User: What surface does this minibinder cover on its target, a PIN domain-containing protein from Streptosporangiaceae?

Target, possibly one domain of the protein: MIGRVLDSTALIAWARRTSPYVDAVIWSRAGHAGYIVPVVTTAPALATALAQIPGKDVPVLEALLAMDISVVDALTPGNAPGVAEVLHTAGPFAAEALTAASVVHAAHRRSLPVVTSNPFPLTRLREVEIDLIP

Starting binder: KRKKAENLSEGEAYDLFLELLGEFIEKFKKAKTSEEFKKAIEEFVKDIEEYFGGEEKIFLKWFLALLDAYGDDEFIEYIIEVYEVLKRMRAQQ

Structure prediction before any mutation:
């Protein structure tokens, strides 16, 4: 069964309604009776998206993230080592790659594809399945 | 004779969802009065609740929040775009 991880580009498109693909991917599971597959993002990706969307679009994103199927991975002392392992591949640029690393970590931990319109920051860190926003 | 999604395969349930959404789109496009718009929405909500059970309430919460956020023309235009992507995704399965 397939859930999805959303990076900041997907969250922006979702909140701003600039790509129906993101909604279609999420709701392609609406026909599955009897179980819930997560829609996942990370706190760094969410912060990045919230910084870029108009205020009028924030309530839509908030409603989506309030759903029982939505999971936001916090960056905590408990999961920081896992994110750091992904960051290690960025070498001297690790500080610049934090948001991407958090998304890659979330995707690897769950074996889920990442929905994104900008895959290169993710794939340069690790191989990860991409569900490209057209 | 439609079956509830819990008694369908994943593909069949997907097809049922598309059928109900397609029917909603056609009713909404034909509606001319506030009562007709409300009826189209109510019938769709009832169908989703009937055939998909309570877990699809999350979809309906999103759907109704979107309806409140947009005017009728913008809402239906976006829903049609989502519907068309869902159909393409199904055809690729």
């Amino acid at each position: 069964m397939i859930g999805r991880v959303l990076d900041s580009t997907a969250l922006i498109a979702w909140a701003r309604r600039t790509s129906p693909y993101v909604d279609a991917v999420i709701w392609s599971r609406a026909g599955h009776a009897g179980y819930i597959v997560p829609v996942v993002t990370t706190a760094p990706a969410l912060a990045t998206a919230l910084a870029q969307i108009p205020g009028k679009d924030v309530p839509v994103l908030e409603a989506l993230l309030a759903m029982d199927i939505s999971v936001v991975d916090a960056l905590t002392p408990g999961n920081a080592p896992g994110v750091a392992e992904v960051l290690h591949t960025a070498g001297p640029f690790a500080a610049e790659a934090l948001t991407a690393a958090s998304v890659v970590h979330a995707a690897h931990r769950r074996s889920l594809p990442v929905v994104t319109s900008n895959p290169f920051p993710l794939t340069r860190l690790r191989e990860v399945e991409i569900d490209l926003i057209p | 004779k439609r079956k509830k999604a819990e008694n369908l395969s994943e593909g069949e349930a997907y097809d049922l969802f598309l059928e109900l959404l397609g029917e909603f789109i056609e009713k909404f496009k034909k509606a001319k009065t506030s009562e007709e718009f409300k009826k189209a929405i109510e019938e769709f909500v009832k169908d989703i609740e009937e055939y998909f059970g309570g877990e699809e309430k999350i979809f309906l919460k999103w759907f109704l929040a979107l309806l409140d956020a947009y005017g009728d023309d913008e809402f239906i235009e976006y829903i049609i775009e989502v519907y068309e992507v869902l159909k393409r995704m199904r055809a690729q399965q």

Model: It covers mainly the target helix from P20 to G31, the flanking loops and part of a neighboring helix, using its own helices 1, 3 and 4. All structures and effects on binding here come from computation, not experiment. Each mutant is compared with the baseline, the best design so far.

User: What does A91E do? The binder's A91, in helix 4, has no steady contact with the target.

Model: Predicted affinity is about the same. Glutamate finds no partner either. Elsewhere, binder K61 gains a salt bridge to target D68, and binder I58 leaves target M67.

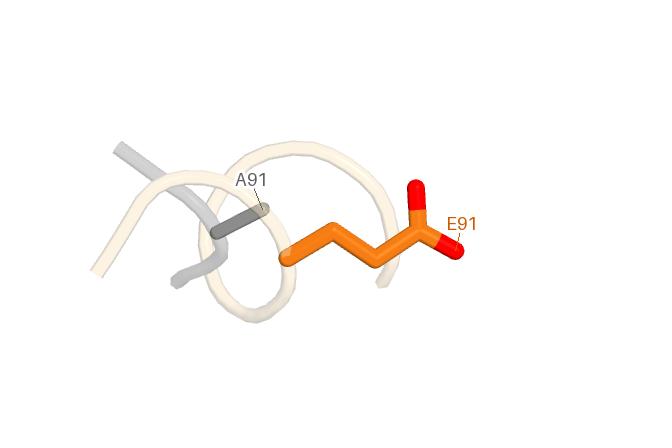
A91E, with no target residue near enough to draw; close-ups show old side chains gray, new ones orange and target residues blue. These views use one predicted model apiece and draw its polar contacts as dashes; only those that persist from model to model count as bonds in the text.

User: And L86Q? That helix 4 leucine rests against target A24 and S28.

Model: Predicted affinity is lower, so leucine stays. The mutant's pose is too uncertain to read contacts from, but a polar amide may be a poor fit where a nonpolar side chain covers the target helix.

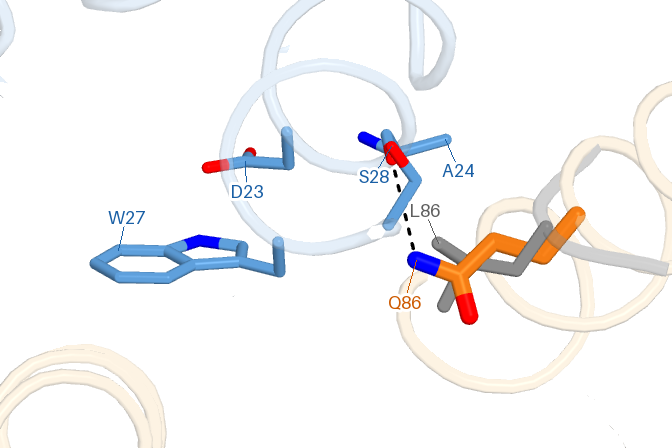
L86Q with target D23, A24, W27 and S28.

User: What about A5L, where the binder's loop alanine just grazes target A33?

Model: It leaves predicted affinity essentially unchanged. Leucine makes no lasting contact, so its extra nonpolar surface probably goes unused.

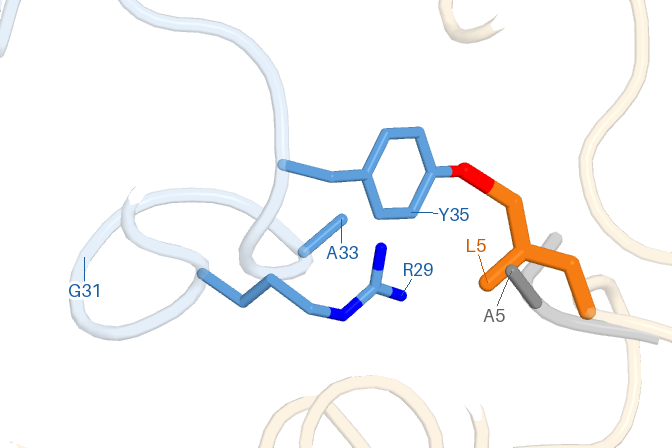
A5L with target R29, G31, A33 and Y35.

User: E56K reverses a charge in helix 3, at a residue lying against target A30. What follows?

Model: Predicted affinity holds level. Lysine hydrogen-bonds to the backbone of target A30 and touches G31, apparently an even trade. The starting design remains the baseline.

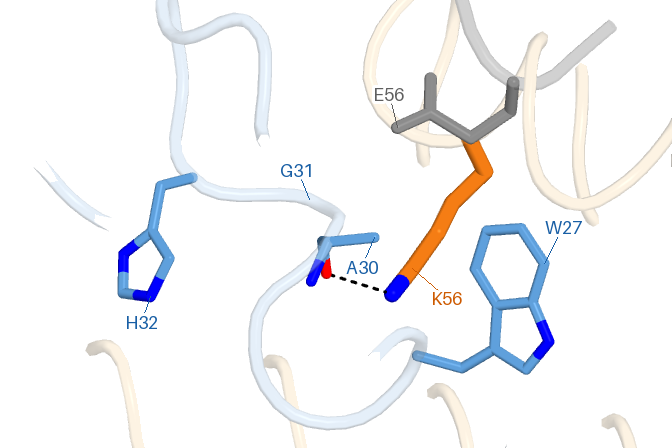
E56K with target W27, A30, G31 and H32.

User: Also in helix 3, Y70 leans on target R17. How does Y70E fare?

Model: Predicted affinity is higher, and Y70E enters the baseline. Glutamate still lies against R17 and adds a salt bridge, so the gain likely comes from pairing with the arginine's positive charge.

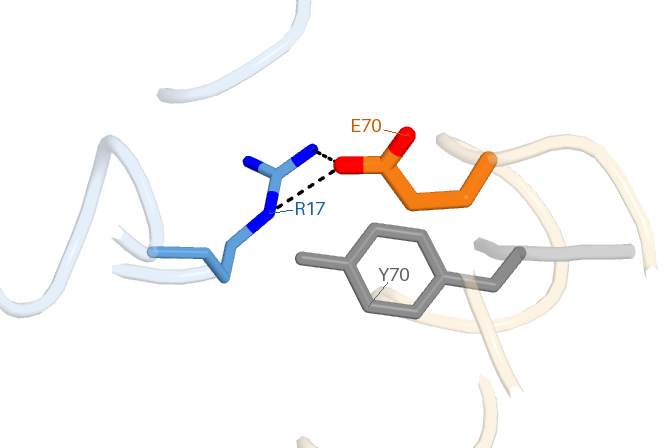
Y70E with target R17.

User: What about I58F? The helix 3 isoleucine contacts target M67.

Model: This mutant has higher predicted affinity, making the baseline I58F/Y70E. Phenylalanine keeps M67 and also reaches target W27 and D68. Its broad ring probably covers this largely nonpolar patch more fully.

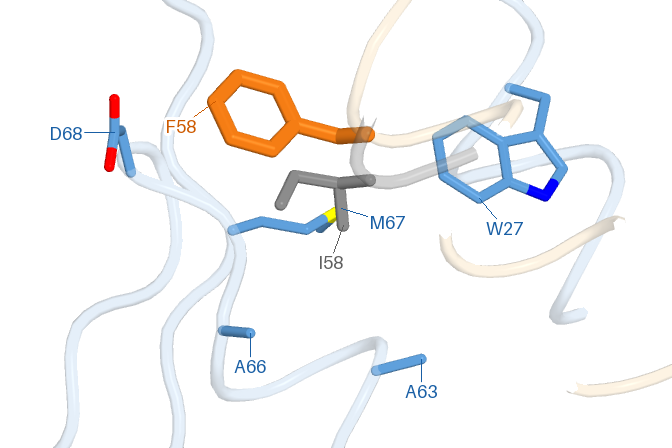
I58F with target W27, A63, A66, M67 and D68.

User: In this baseline, M89 of helix 4 sits against target Y21, A24 and V25. What does M89E do?

Model: Predicted affinity is far lower. Glutamate only brushes Y21, and binder W62 loses its packing against target D23. The nonpolar patch under position 89 likely offers nothing to repay stripping water from a charged group.

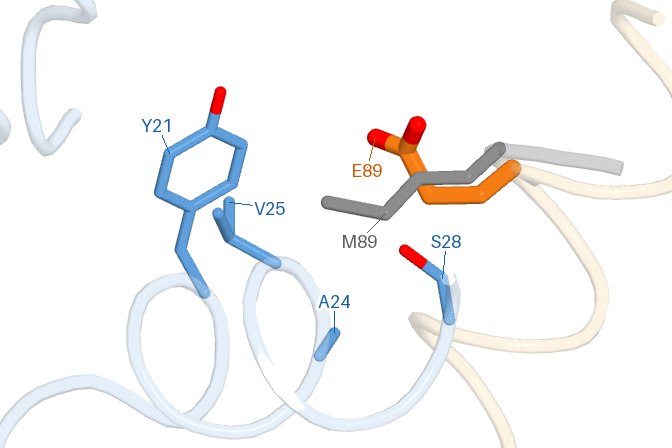
M89E with target Y21, A24, V25 and S28.

User: And A5Q, now that the loop alanine has no steady target contact?

Model: There is no real change in predicted affinity. Glutamine reaches target A33, but that contact may be too peripheral to matter.

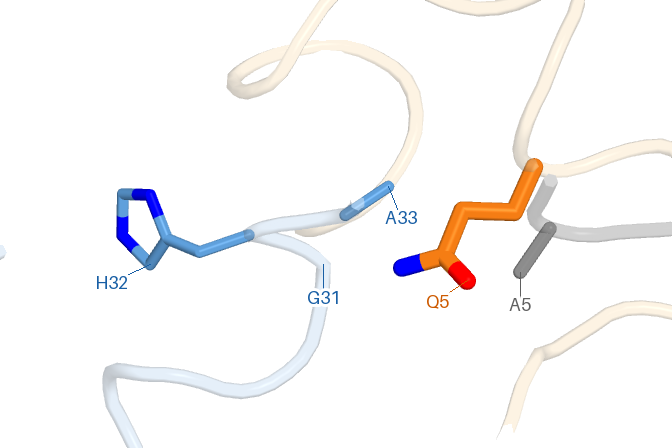
A5Q with target G31, H32 and A33.

User: Its loop neighbor E6 also lacks a regular partner. How about E6M?

Model: Predicted affinity stays about where it is. Methionine skims target A33. Binder E10 gains a hydrogen bond to target H32, and binder A13 and F17 meet target G31 and A30, respectively, without evident benefit.

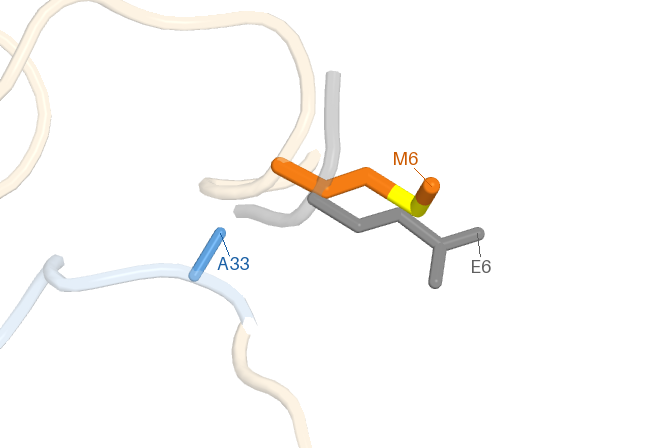
E6M with target A33.

User: What if the unengaged loop alanine takes a positive charge, as in A5K?

Model: The predicted affinity is similar. Lysine hydrogen-bonds to the backbone of target G31 and binder K61 meets target A66, while binder F58 loses target W27, so the changes may cancel. None of these loop mutations is kept.

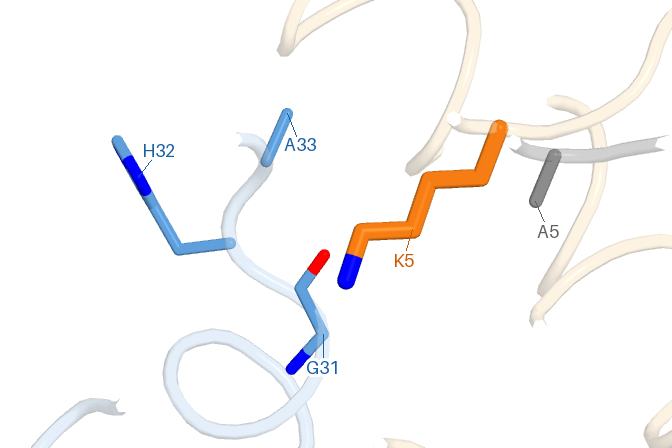
A5K with target G31, H32 and A33.

User: L66, in helix 3, touches target R17. What happens with L66M?

Model: Predicted affinity is far higher, and the baseline becomes I58F/L66M/Y70E. Methionine keeps R17 and adds target V60, plausibly because its longer, unbranched chain can span the two. Binder F17 also gains target W27 and A30, and binder E10 hydrogen-bonds to target H32, although binder F58 loses target D68. Some of the benefit may therefore come from better seating overall.

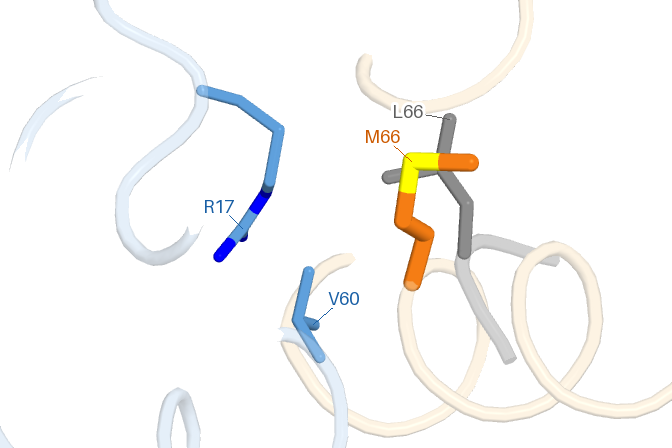
L66M with target R17 and V60.

User: How does E81I compare? That helix 4 glutamate lies against target P20.

Model: It gives much lower predicted affinity. Isoleucine still touches P20, so the local contact doesn't explain the drop. Farther away, binder E10, E55 and F58 lose target G31, W27 and A63, respectively, which may reflect a disturbed fit.

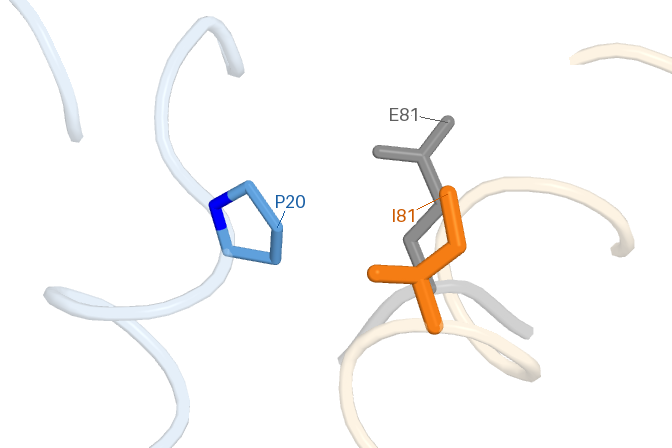
E81I with target P20.

User: Binder F58 now contacts target W14, W27, A63 and M67. What does reverting it with F58I do?

Model: Predicted affinity is far lower, so phenylalanine stays. Isoleucine holds W27 and M67 but misses W14 and A63, and binder F17 and E55 also lose W27. This supports the idea that the ring's reach matters.

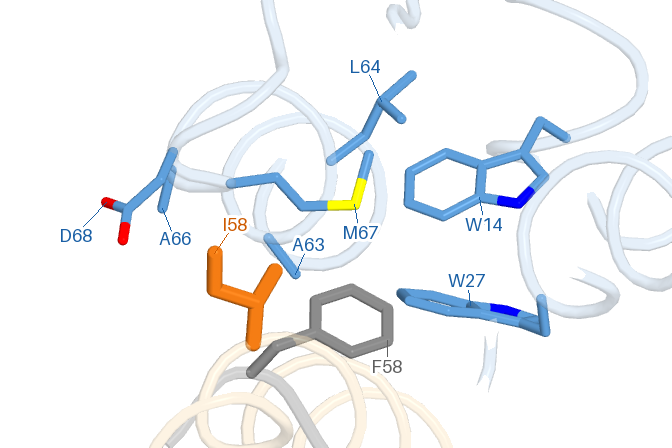
F58I with target W14, W27, A63, M67 and nearby residues.

User: And K61F, at a helix 3 lysine resting on target A63?

Model: The result is much lower predicted affinity. Phenylalanine still meets A63, but the binder shifts: its E10 loses target G31, and its F17 and E55 lose target W27. Perhaps the rigid ring cannot fit where flexible lysine does without displacing the binder.

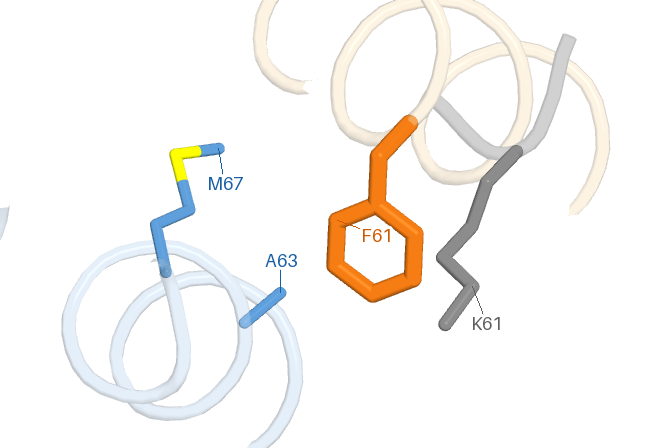
K61F with target A63 and M67, the old binder laid onto the new pose.

User: Binder E70 lies along target R17 and forms a salt bridge with it. What about E70L?

Model: Predicted affinity comes out far lower. Leucine cannot form the bridge and hardly reaches R17, and several contacts elsewhere go. Since glutamate outranks both tyrosine and leucine, its charge is probably what counts.

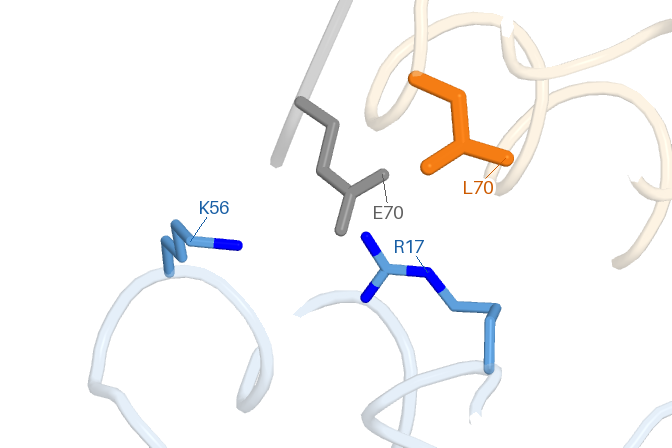
E70L with target R17 and K56.

User: Y78, in helix 4, nestles against target R17, S19, P20 and D23, hydrogen-bonding to D23 and the S19 backbone. How does Y78S do?

Model: Its predicted affinity is far lower. Serine retains only a glancing contact with R17. Although it has a hydroxyl, it is presumably too short to reach either hydrogen-bond partner or replace the ring's packing.

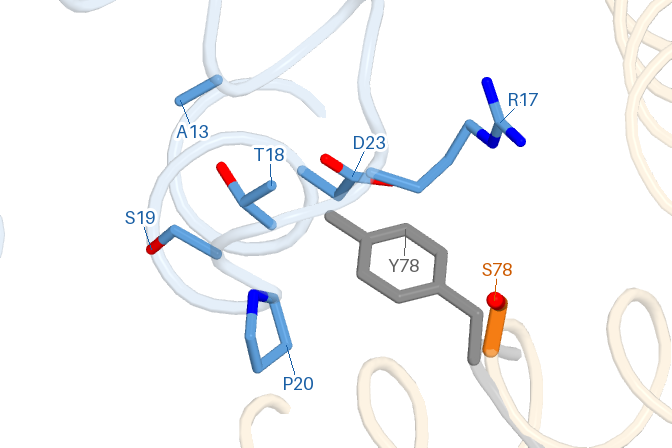
Y78S with target R17, S19, P20, D23 and nearby residues.

User: And Y78W, replacing that same tyrosine with its packing and hydrogen bonds?

Model: Predicted affinity is roughly unchanged, and tyrosine stays. Tryptophan covers the same target residues plus T18, keeping the hydrogen bond to D23 but not the one to S19. A large ring with a hydrogen-bond donor seems sufficient.

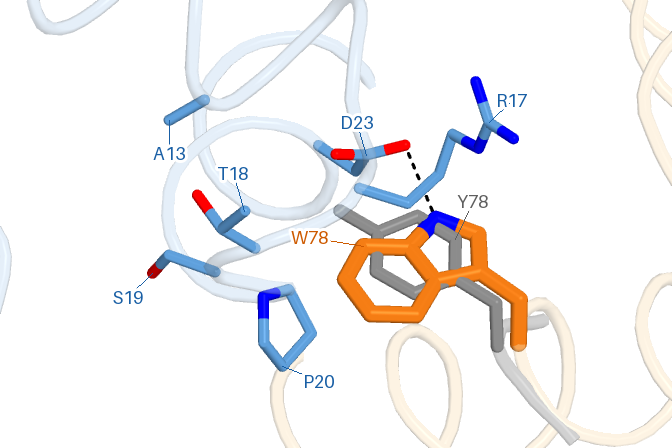
Y78W with target A13, R17, T18, S19, P20 and D23.

User: Which design is best overall?

Model: I58F/L66M/Y70E, whose predicted affinity is far higher than the starting design's and whose interface is confidently modelled.

Final binder: KRKKAENLSEGEAYDLFLELLGEFIEKFKKAKTSEEFKKAIEEFVKDIEEYFGGEEKFFLKWFLAMLDAEGDDEFIEYIIEVYEVLKRMRAQQ

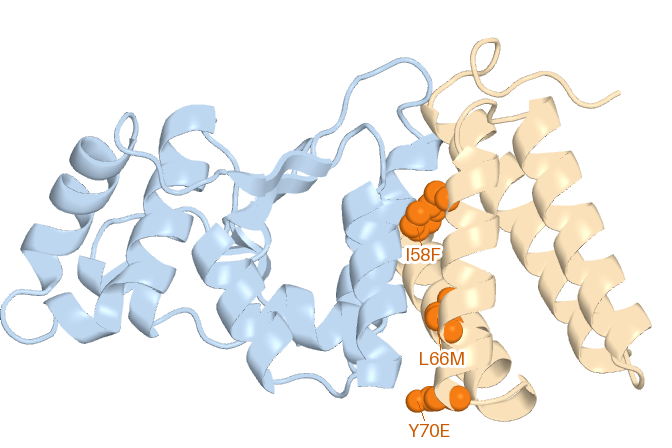
The final complex, target pale blue and binder pale orange, with the I58F/L66M/Y70E side chains as orange spheres.

User: What does this target want from a binder?

Model: On binder helix 3, the predictions favor phenylalanine at 58 to cover target W14, W27, A63 and M67, flexible methionine at 66 to span target R17 and V60, and glutamate at 70 to pair with R17. Binder F17, F59 and W62 add aromatic packing around target W27, though no mutant tests them.

On helix 4, they favor tyrosine or tryptophan at 78, hydrogen-bonded to target D23, and nonpolar side chains at 86 and 89, here leucine and methionine, around target A24.

They argue against making 86 or 89 polar, shrinking 58 or 78, or removing the charge at 70. Added hydrophobicity is no general remedy: lysine at 61 and glutamate at 81 are strongly preferred to the nonpolar replacements tried. The mutations at binder 5, 6, 56 and 91 make little predicted difference, even when they add a contact.